Design changes to a minibinder against a bacterial metal/formaldehyde-sensitive transcriptional repressor

Target sequence: MAHTIHSKKQLLTRVRRIKGQAEALERALDDEKECSAVLQQIAAIRGAINGLMSEVMEGYIREHLSPDVPEQQRNEDLEKLVSVIRSYLK

Starting binder sequence: SSSSESEDEEEERERMKEALEESMDQLTEIENLLKEFGALNPDDEEIREKASSIISLIKIVIEKLRRKYESL

This is the structural model for those sequences.
């Protein structure tokens, strides 16, 4: 699977779907849907965001942590990624 | 009328409160992660703008969940 222009188009598709899911969730709350339906919709949003985060993390690693990046900058960018991973995977 | 009210209603209320709390916690984590990835992807303005729009929607949903939680 390509991680270049094709990946950006897939990222945009995922982001648009998540936005639609968030809008539908807001409507479900306004319509007083049961908590189980709300939780199911939140679970779907989490799954969509997992896919988004995986593609973004992979792109970040390829772009910012490659051997072509100066070592000090690479170390700083590595620490940013570690912080994001700890937040995301808790 | 229909009436083991104090135990059955309290159990159902507690389950609903737990579900709402878990929902708000998950959405708050999602909001924070989207902010972090916005910072990590400054060159993708279209993606950043759409991510910011999702963050705004998530904040609205969190607030609606909080109000529902407090109504219980």

All structures and effects on binding here were computed rather than measured, each outcome reflecting how a structure prediction model judged the interface.

Step 1. The change was F37→R, in the binder's first helix, where the phenylalanine had rested against target V56. The variant was predicted to lose affinity relative to the starting design, which remained the working design. The model could not place it reliably on the target. Putting a charged group against a nonpolar surface was probably the cause.

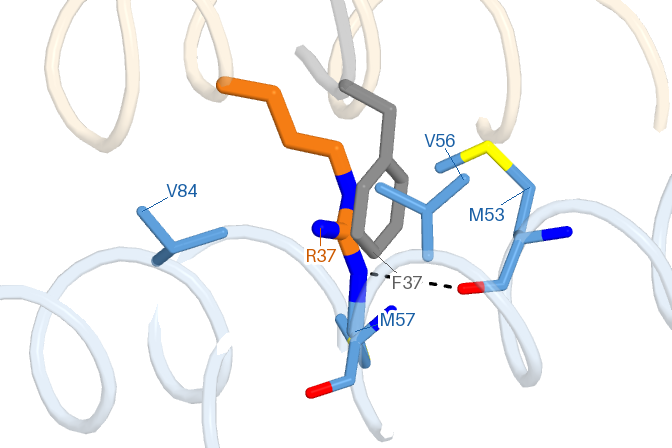
F37→R beside target M53, V56, M57 and V84, with the old side chain gray, the new one orange and target residues blue. Dashes in these pictures mark polar contacts in a single prediction; a bond that most other predictions lack is treated as absent in the text.

Step 2. The change was I54→F, in the second helix, where the isoleucine had touched target V15, I18 and K19. The modelled complex was about as stable as before, and I54 stayed. The ring kept I18 and K19 but left V15 for target A22 and I49, while small gains and losses appeared elsewhere. The extra bulk seemed to rearrange the packing without improving it.

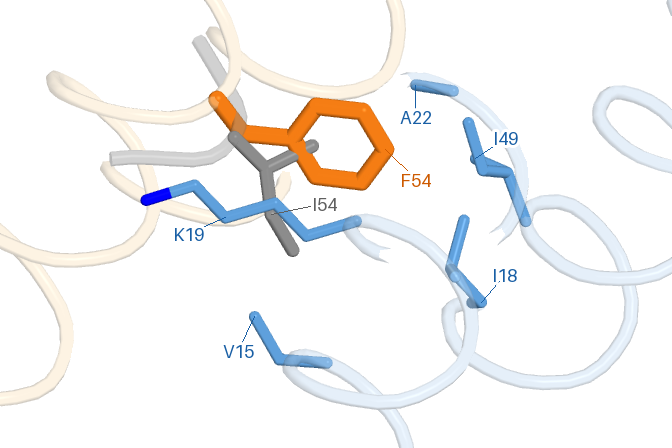
I54→F with target V15, I18, K19, A22 and I49.

Step 3. The change was A19→L, in the first helix, where the alanine had met target L39. By prediction, the variant might well bind as tightly as the working design, and it was set aside. The leucine lay against target C35 instead, and binder L20, L34 and E36 picked up contacts. These evidently added little.

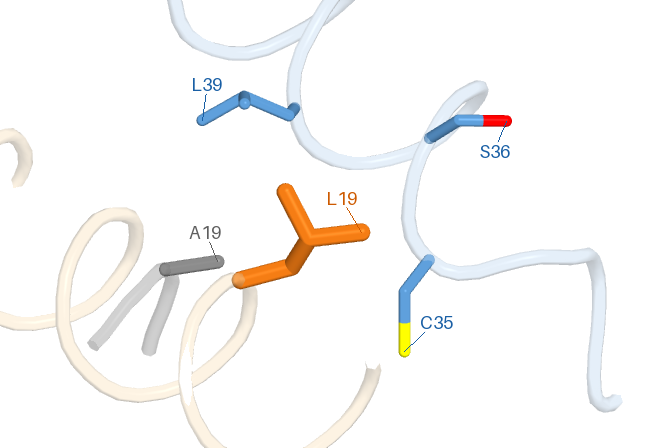
A19→L with target C35, S36 and L39.

Step 4. The change was K50→E, in the second helix, where the lysine had leaned on target L12. It helped predicted binding greatly, and the variant became the working design. The glutamate formed salt bridges with target R16 and K19, and binder E46 also paired with R16. The likely reason was charge: a lysine beside these basic residues would be repelled, whereas a glutamate complements them.

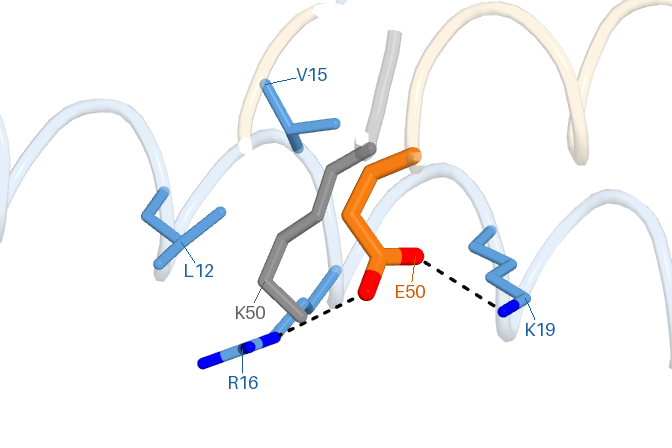
K50→E with target L12, V15, R16 and K19.

Step 5. The change was L33→D, in the first helix, where the leucine had been touching target I49 and Y88. In the model this looked like an improvement, and it was carried forward. The aspartate kept the same partners, while binder F37 gained target M53 and binder L40 gained target L81. A shorter side chain may have let the helix settle closer, but the contacts did not explain why an acid should suit this spot.

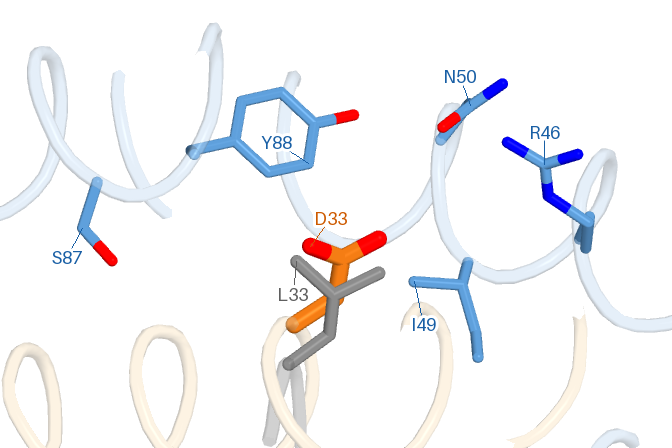
L33→D with target R46, I49, N50, S87 and Y88.

Step 6. The change was K35→R, at a first-helix position with no lasting contact to the target. The binder bearing it performed like the working design in the prediction, so K35 stayed. The arginine found no partner either, as might be expected when one basic residue replaces another away from the interface.

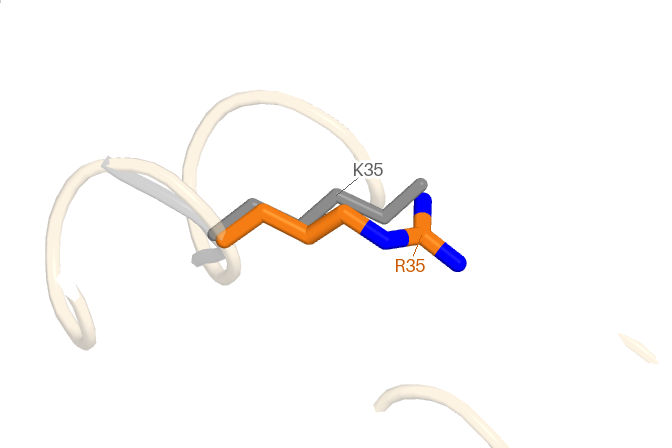
K35→R, with no target residue near enough to be drawn.

Step 7. The changes were L34→R/L40→Q, both in the first helix. L34 had touched target I49, and L40 had nestled among target V56, Y60, L81 and V84. The variant was predicted to lose a great deal of affinity and was discarded. No dependable binding arrangement emerged. Both changes put polar groups where leucines had covered nonpolar surface. The more enclosed L40 was the likelier source of trouble, though neither was tested separately.

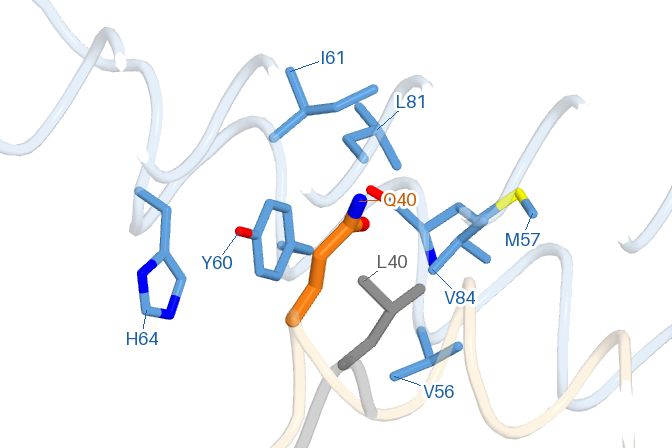
L40→Q, laid onto the earlier design's pose, with target V56, M57, Y60, I61, H64, L81 and V84.

Step 8. The changes were E36→Q/E46→Y. In the first helix, E36 had touched target V84 and hydrogen-bonded to S87; in the second, E46 had touched target L12 and formed a salt bridge with R16. The computed complex was about equally stable, and both glutamates were retained. Q36 still met S87 but without the hydrogen bond, and Y46 only grazed L12. Neither polar link appeared essential, although opposing effects could have cancelled.

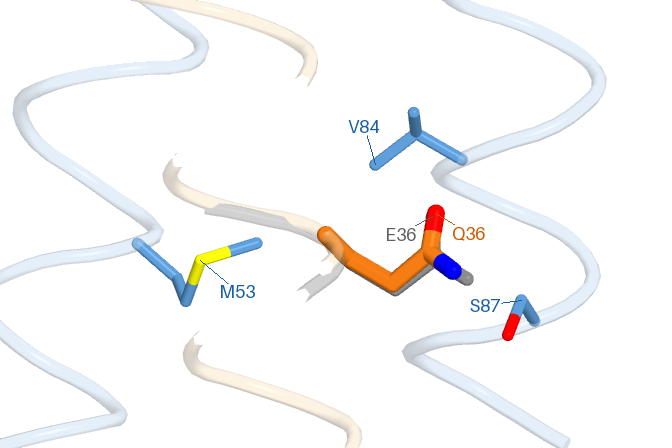
E36→Q with target M53, V84 and S87.

Step 9. The changes were S23→M/I30→F, both in the first helix. S23 had only brushed target V38, L39 and I42, while I30 had lain against target I45, R46 and I49. Taken together, the changes were predicted to tighten binding, and both entered the working design. M23 packed against target C35, V38, L39 and I42, F30 added I42 to its position's partners, and binder L27 reached target L25. Despite a few lost contacts nearby, the larger side chains probably filled this nonpolar stretch better. This step could not divide the credit between them.

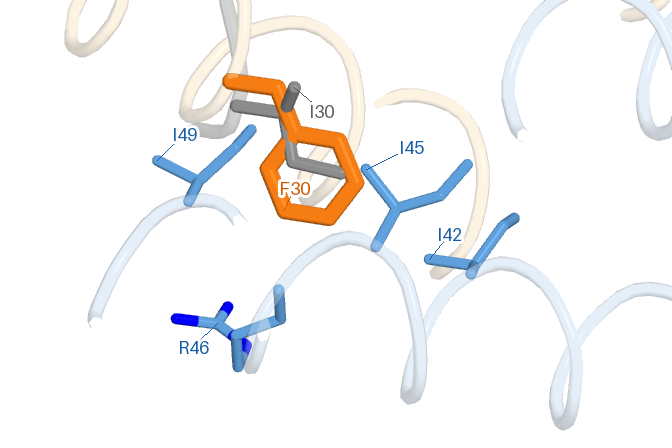
I30→F with target I42, I45, R46 and I49.

Step 10. The change was K68→F, near the end of the second helix, where the lysine had made no persistent target contact. It hurt predicted binding and was dropped. The phenylalanine did not engage the target either, so the contacts offered no explanation.

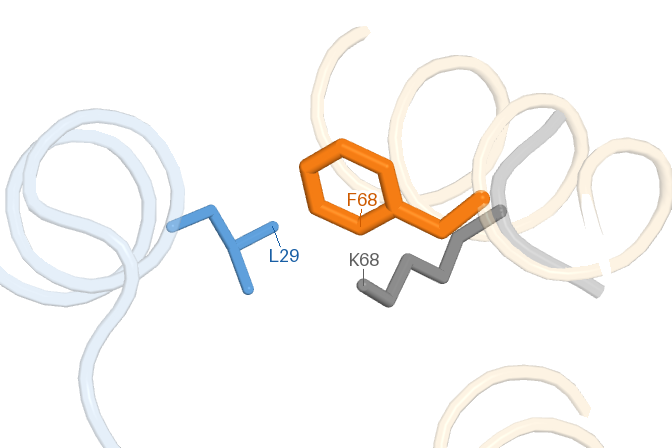
K68→F with target L29.

Step 11. The changes were D33→W/K64→Y. D33 had touched target I49 and Y88, and K64, in the second helix, had formed salt bridges with target E26 and D30. In the model this looked like a large step backward, and neither change was kept. W33 retained the old partners and added target R46. Y64 lay against target L29 and hydrogen-bonded to its backbone, but the salt bridges were gone. Lost charge pairing, crowding by the tryptophan, or both could have been responsible.

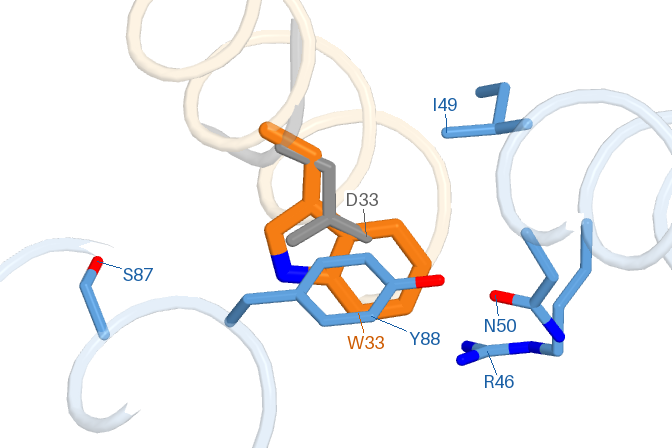
D33→W with target R46, I49, N50, S87 and Y88.

Step 12. The change was V61→I, in the second helix, where the valine had sat against target L25, E26 and L29. The binder bearing it was computed to perform like the working design, which kept V61. The isoleucine met the same residues. Elsewhere, binder E22 gained target L39, L27 lost its packing, and D44 lost its salt bridge to target K8. The site apparently had room for an extra carbon without rewarding it.

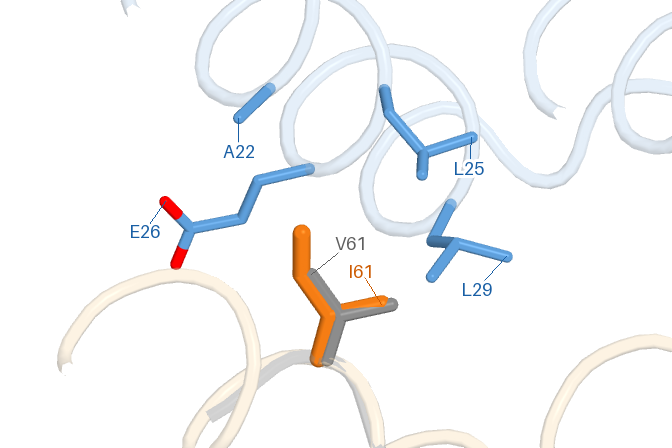
V61→I with target A22, L25, E26 and L29.

Step 13. The change was F30→M, replacing the ring that had covered target I42, I45, R46 and I49. The variant was predicted to lose affinity, and F30 stayed. The methionine reached the same residues, but nearby contacts shifted: some were gained, while binder L27 left target L25, D33 left I49 and E36 left V84. A flexible chain may have filled the site less firmly than a broad, rigid ring.

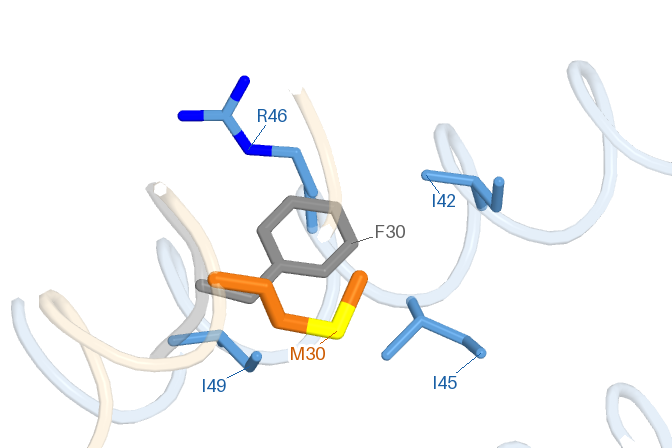
F30→M with target I42, I45, R46 and I49.

Step 14. The change was A19→Q, at an alanine that by now touched target C35. The modelled complex was about as stable as the working design's, and the alanine was retained. The glutamine reached both C35 and L39 of the target. Together with the leucine of step 3, this suggested a tolerant position at the rim of the interface.

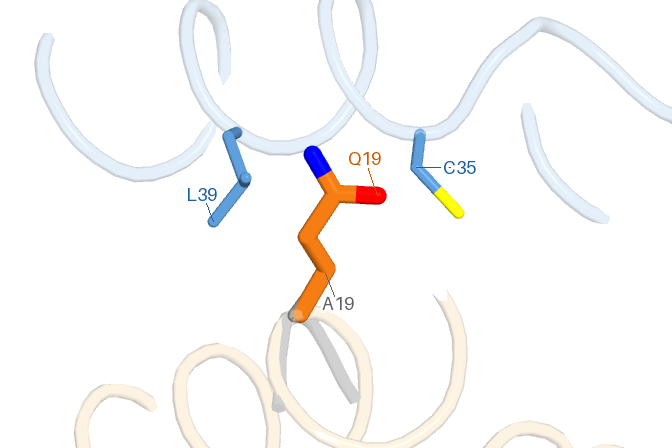
A19→Q with target C35 and L39.

Step 15. The change was F30→I, which restored the starting residue in place of the ring on target I42, I45, R46 and I49, while leaving M23 alone. By prediction, this variant might well bind less tightly than the working design, and it was not adopted. The isoleucine fell short of I42, and binder L27 and D33 again lost target L25 and I49, respectively. This isolated a benefit from F30 in the presence of M23, probably owing to the ring's shape and reach.

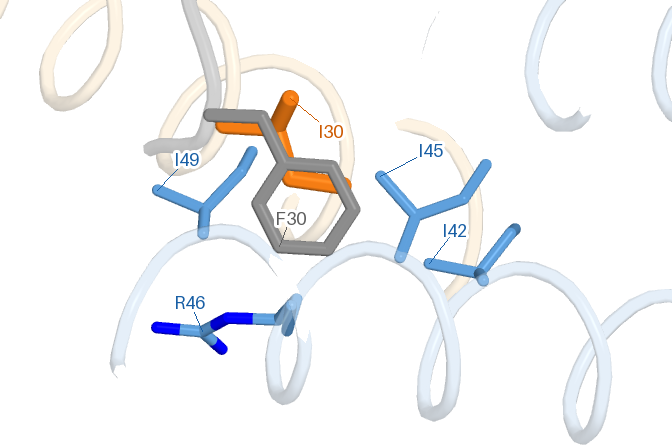
F30→I with target I42, I45, R46 and I49.

Step 16. The change was I54→F, as in step 2 but on the current working design, where I54 still touched target V15, I18 and K19. It hurt predicted binding badly, and I54 stayed. The ring kept those partners and added A22, but the binder shifted on the target. Binder A19 and M23 lost target C35, and M23 traded V38 for I45. Bulk that the starting interface had absorbed may no longer have fitted once other positions were more tightly packed.

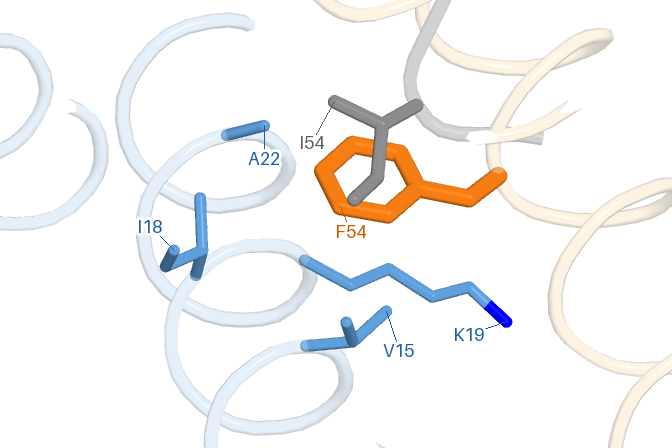
I54→F with target V15, I18, K19 and A22.

Step 17. The changes were E50→R/I54→V, both in the second helix. E50 had held a salt bridge to target K19, and I54 had packed against target V15, I18 and K19. In the model this looked like a severe setback, and the working design stood. The variant's position on the target was too uncertain to assign contacts. Returning a positive charge beside target R16 and K19 was a plausible cause, given step 4, but the smaller valine could also have loosened the packing.

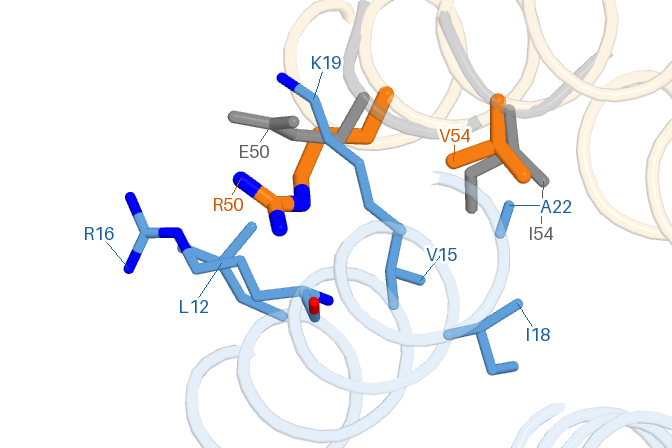
E50→R/I54→V, laid onto the earlier design's pose, with target L12, V15, R16, I18, K19 and A22.

Step 18. The change was M16→L, in the first helix, where the methionine had rested on target C35. The binder bearing it matched the working design in the prediction, and M16 was kept. The leucine barely reached C35, which suggested that this outlying contact contributed little.

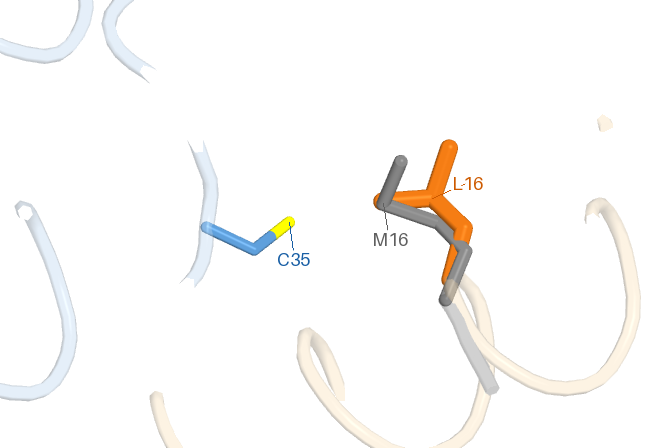
M16→L with target C35.

The best design overall came from step 9 and carried S23→M/I30→F/L33→D/K50→E. It was predicted to bind far better than the starting design, with a confidently modelled interface.

Final binder sequence: SSSSESEDEEEERERMKEALEEMMDQLTEFENDLKEFGALNPDDEEIREEASSIISLIKIVIEKLRRKYESL

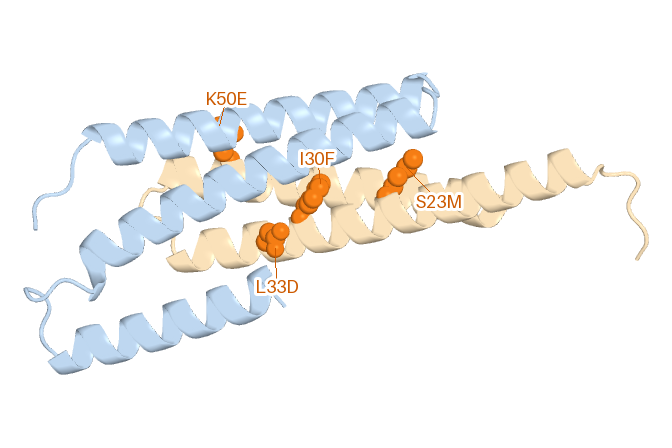
The whole final complex, with the target pale blue, the binder pale orange and the side chains that differ from the start as orange spheres.

For this target, the predictions favored two helices with well-fitted nonpolar side chains and matched charges. On the binder's first helix, they preferred phenylalanine at position 30, over target I42, I45, R46 and I49, to either isoleucine or methionine. M23 covered the adjoining nonpolar patch, though its own contribution was never isolated. F37 and L40 occupied the surface around target V56 and were best left hydrophobic, with the evidence for L40 coming from a paired change. Aspartate was preferred to leucine at position 33, for reasons that remained unclear.

On the second helix, the clearest predicted gain came from an acid at position 50, near target R16 and K19. Isoleucine suited position 54, valine or isoleucine served at 61, and K64 complemented target E26 and D30, although it was only replaced alongside another change. Binder positions 16, 19 and 35 tolerated the substitutions tried. The predictions argued against positive charge at 50, charged or polar groups in the hydrophobic sites, and phenylalanine at 68 or, in the improved interface, at 54. Touching more target residues did not by itself make for better predicted binding.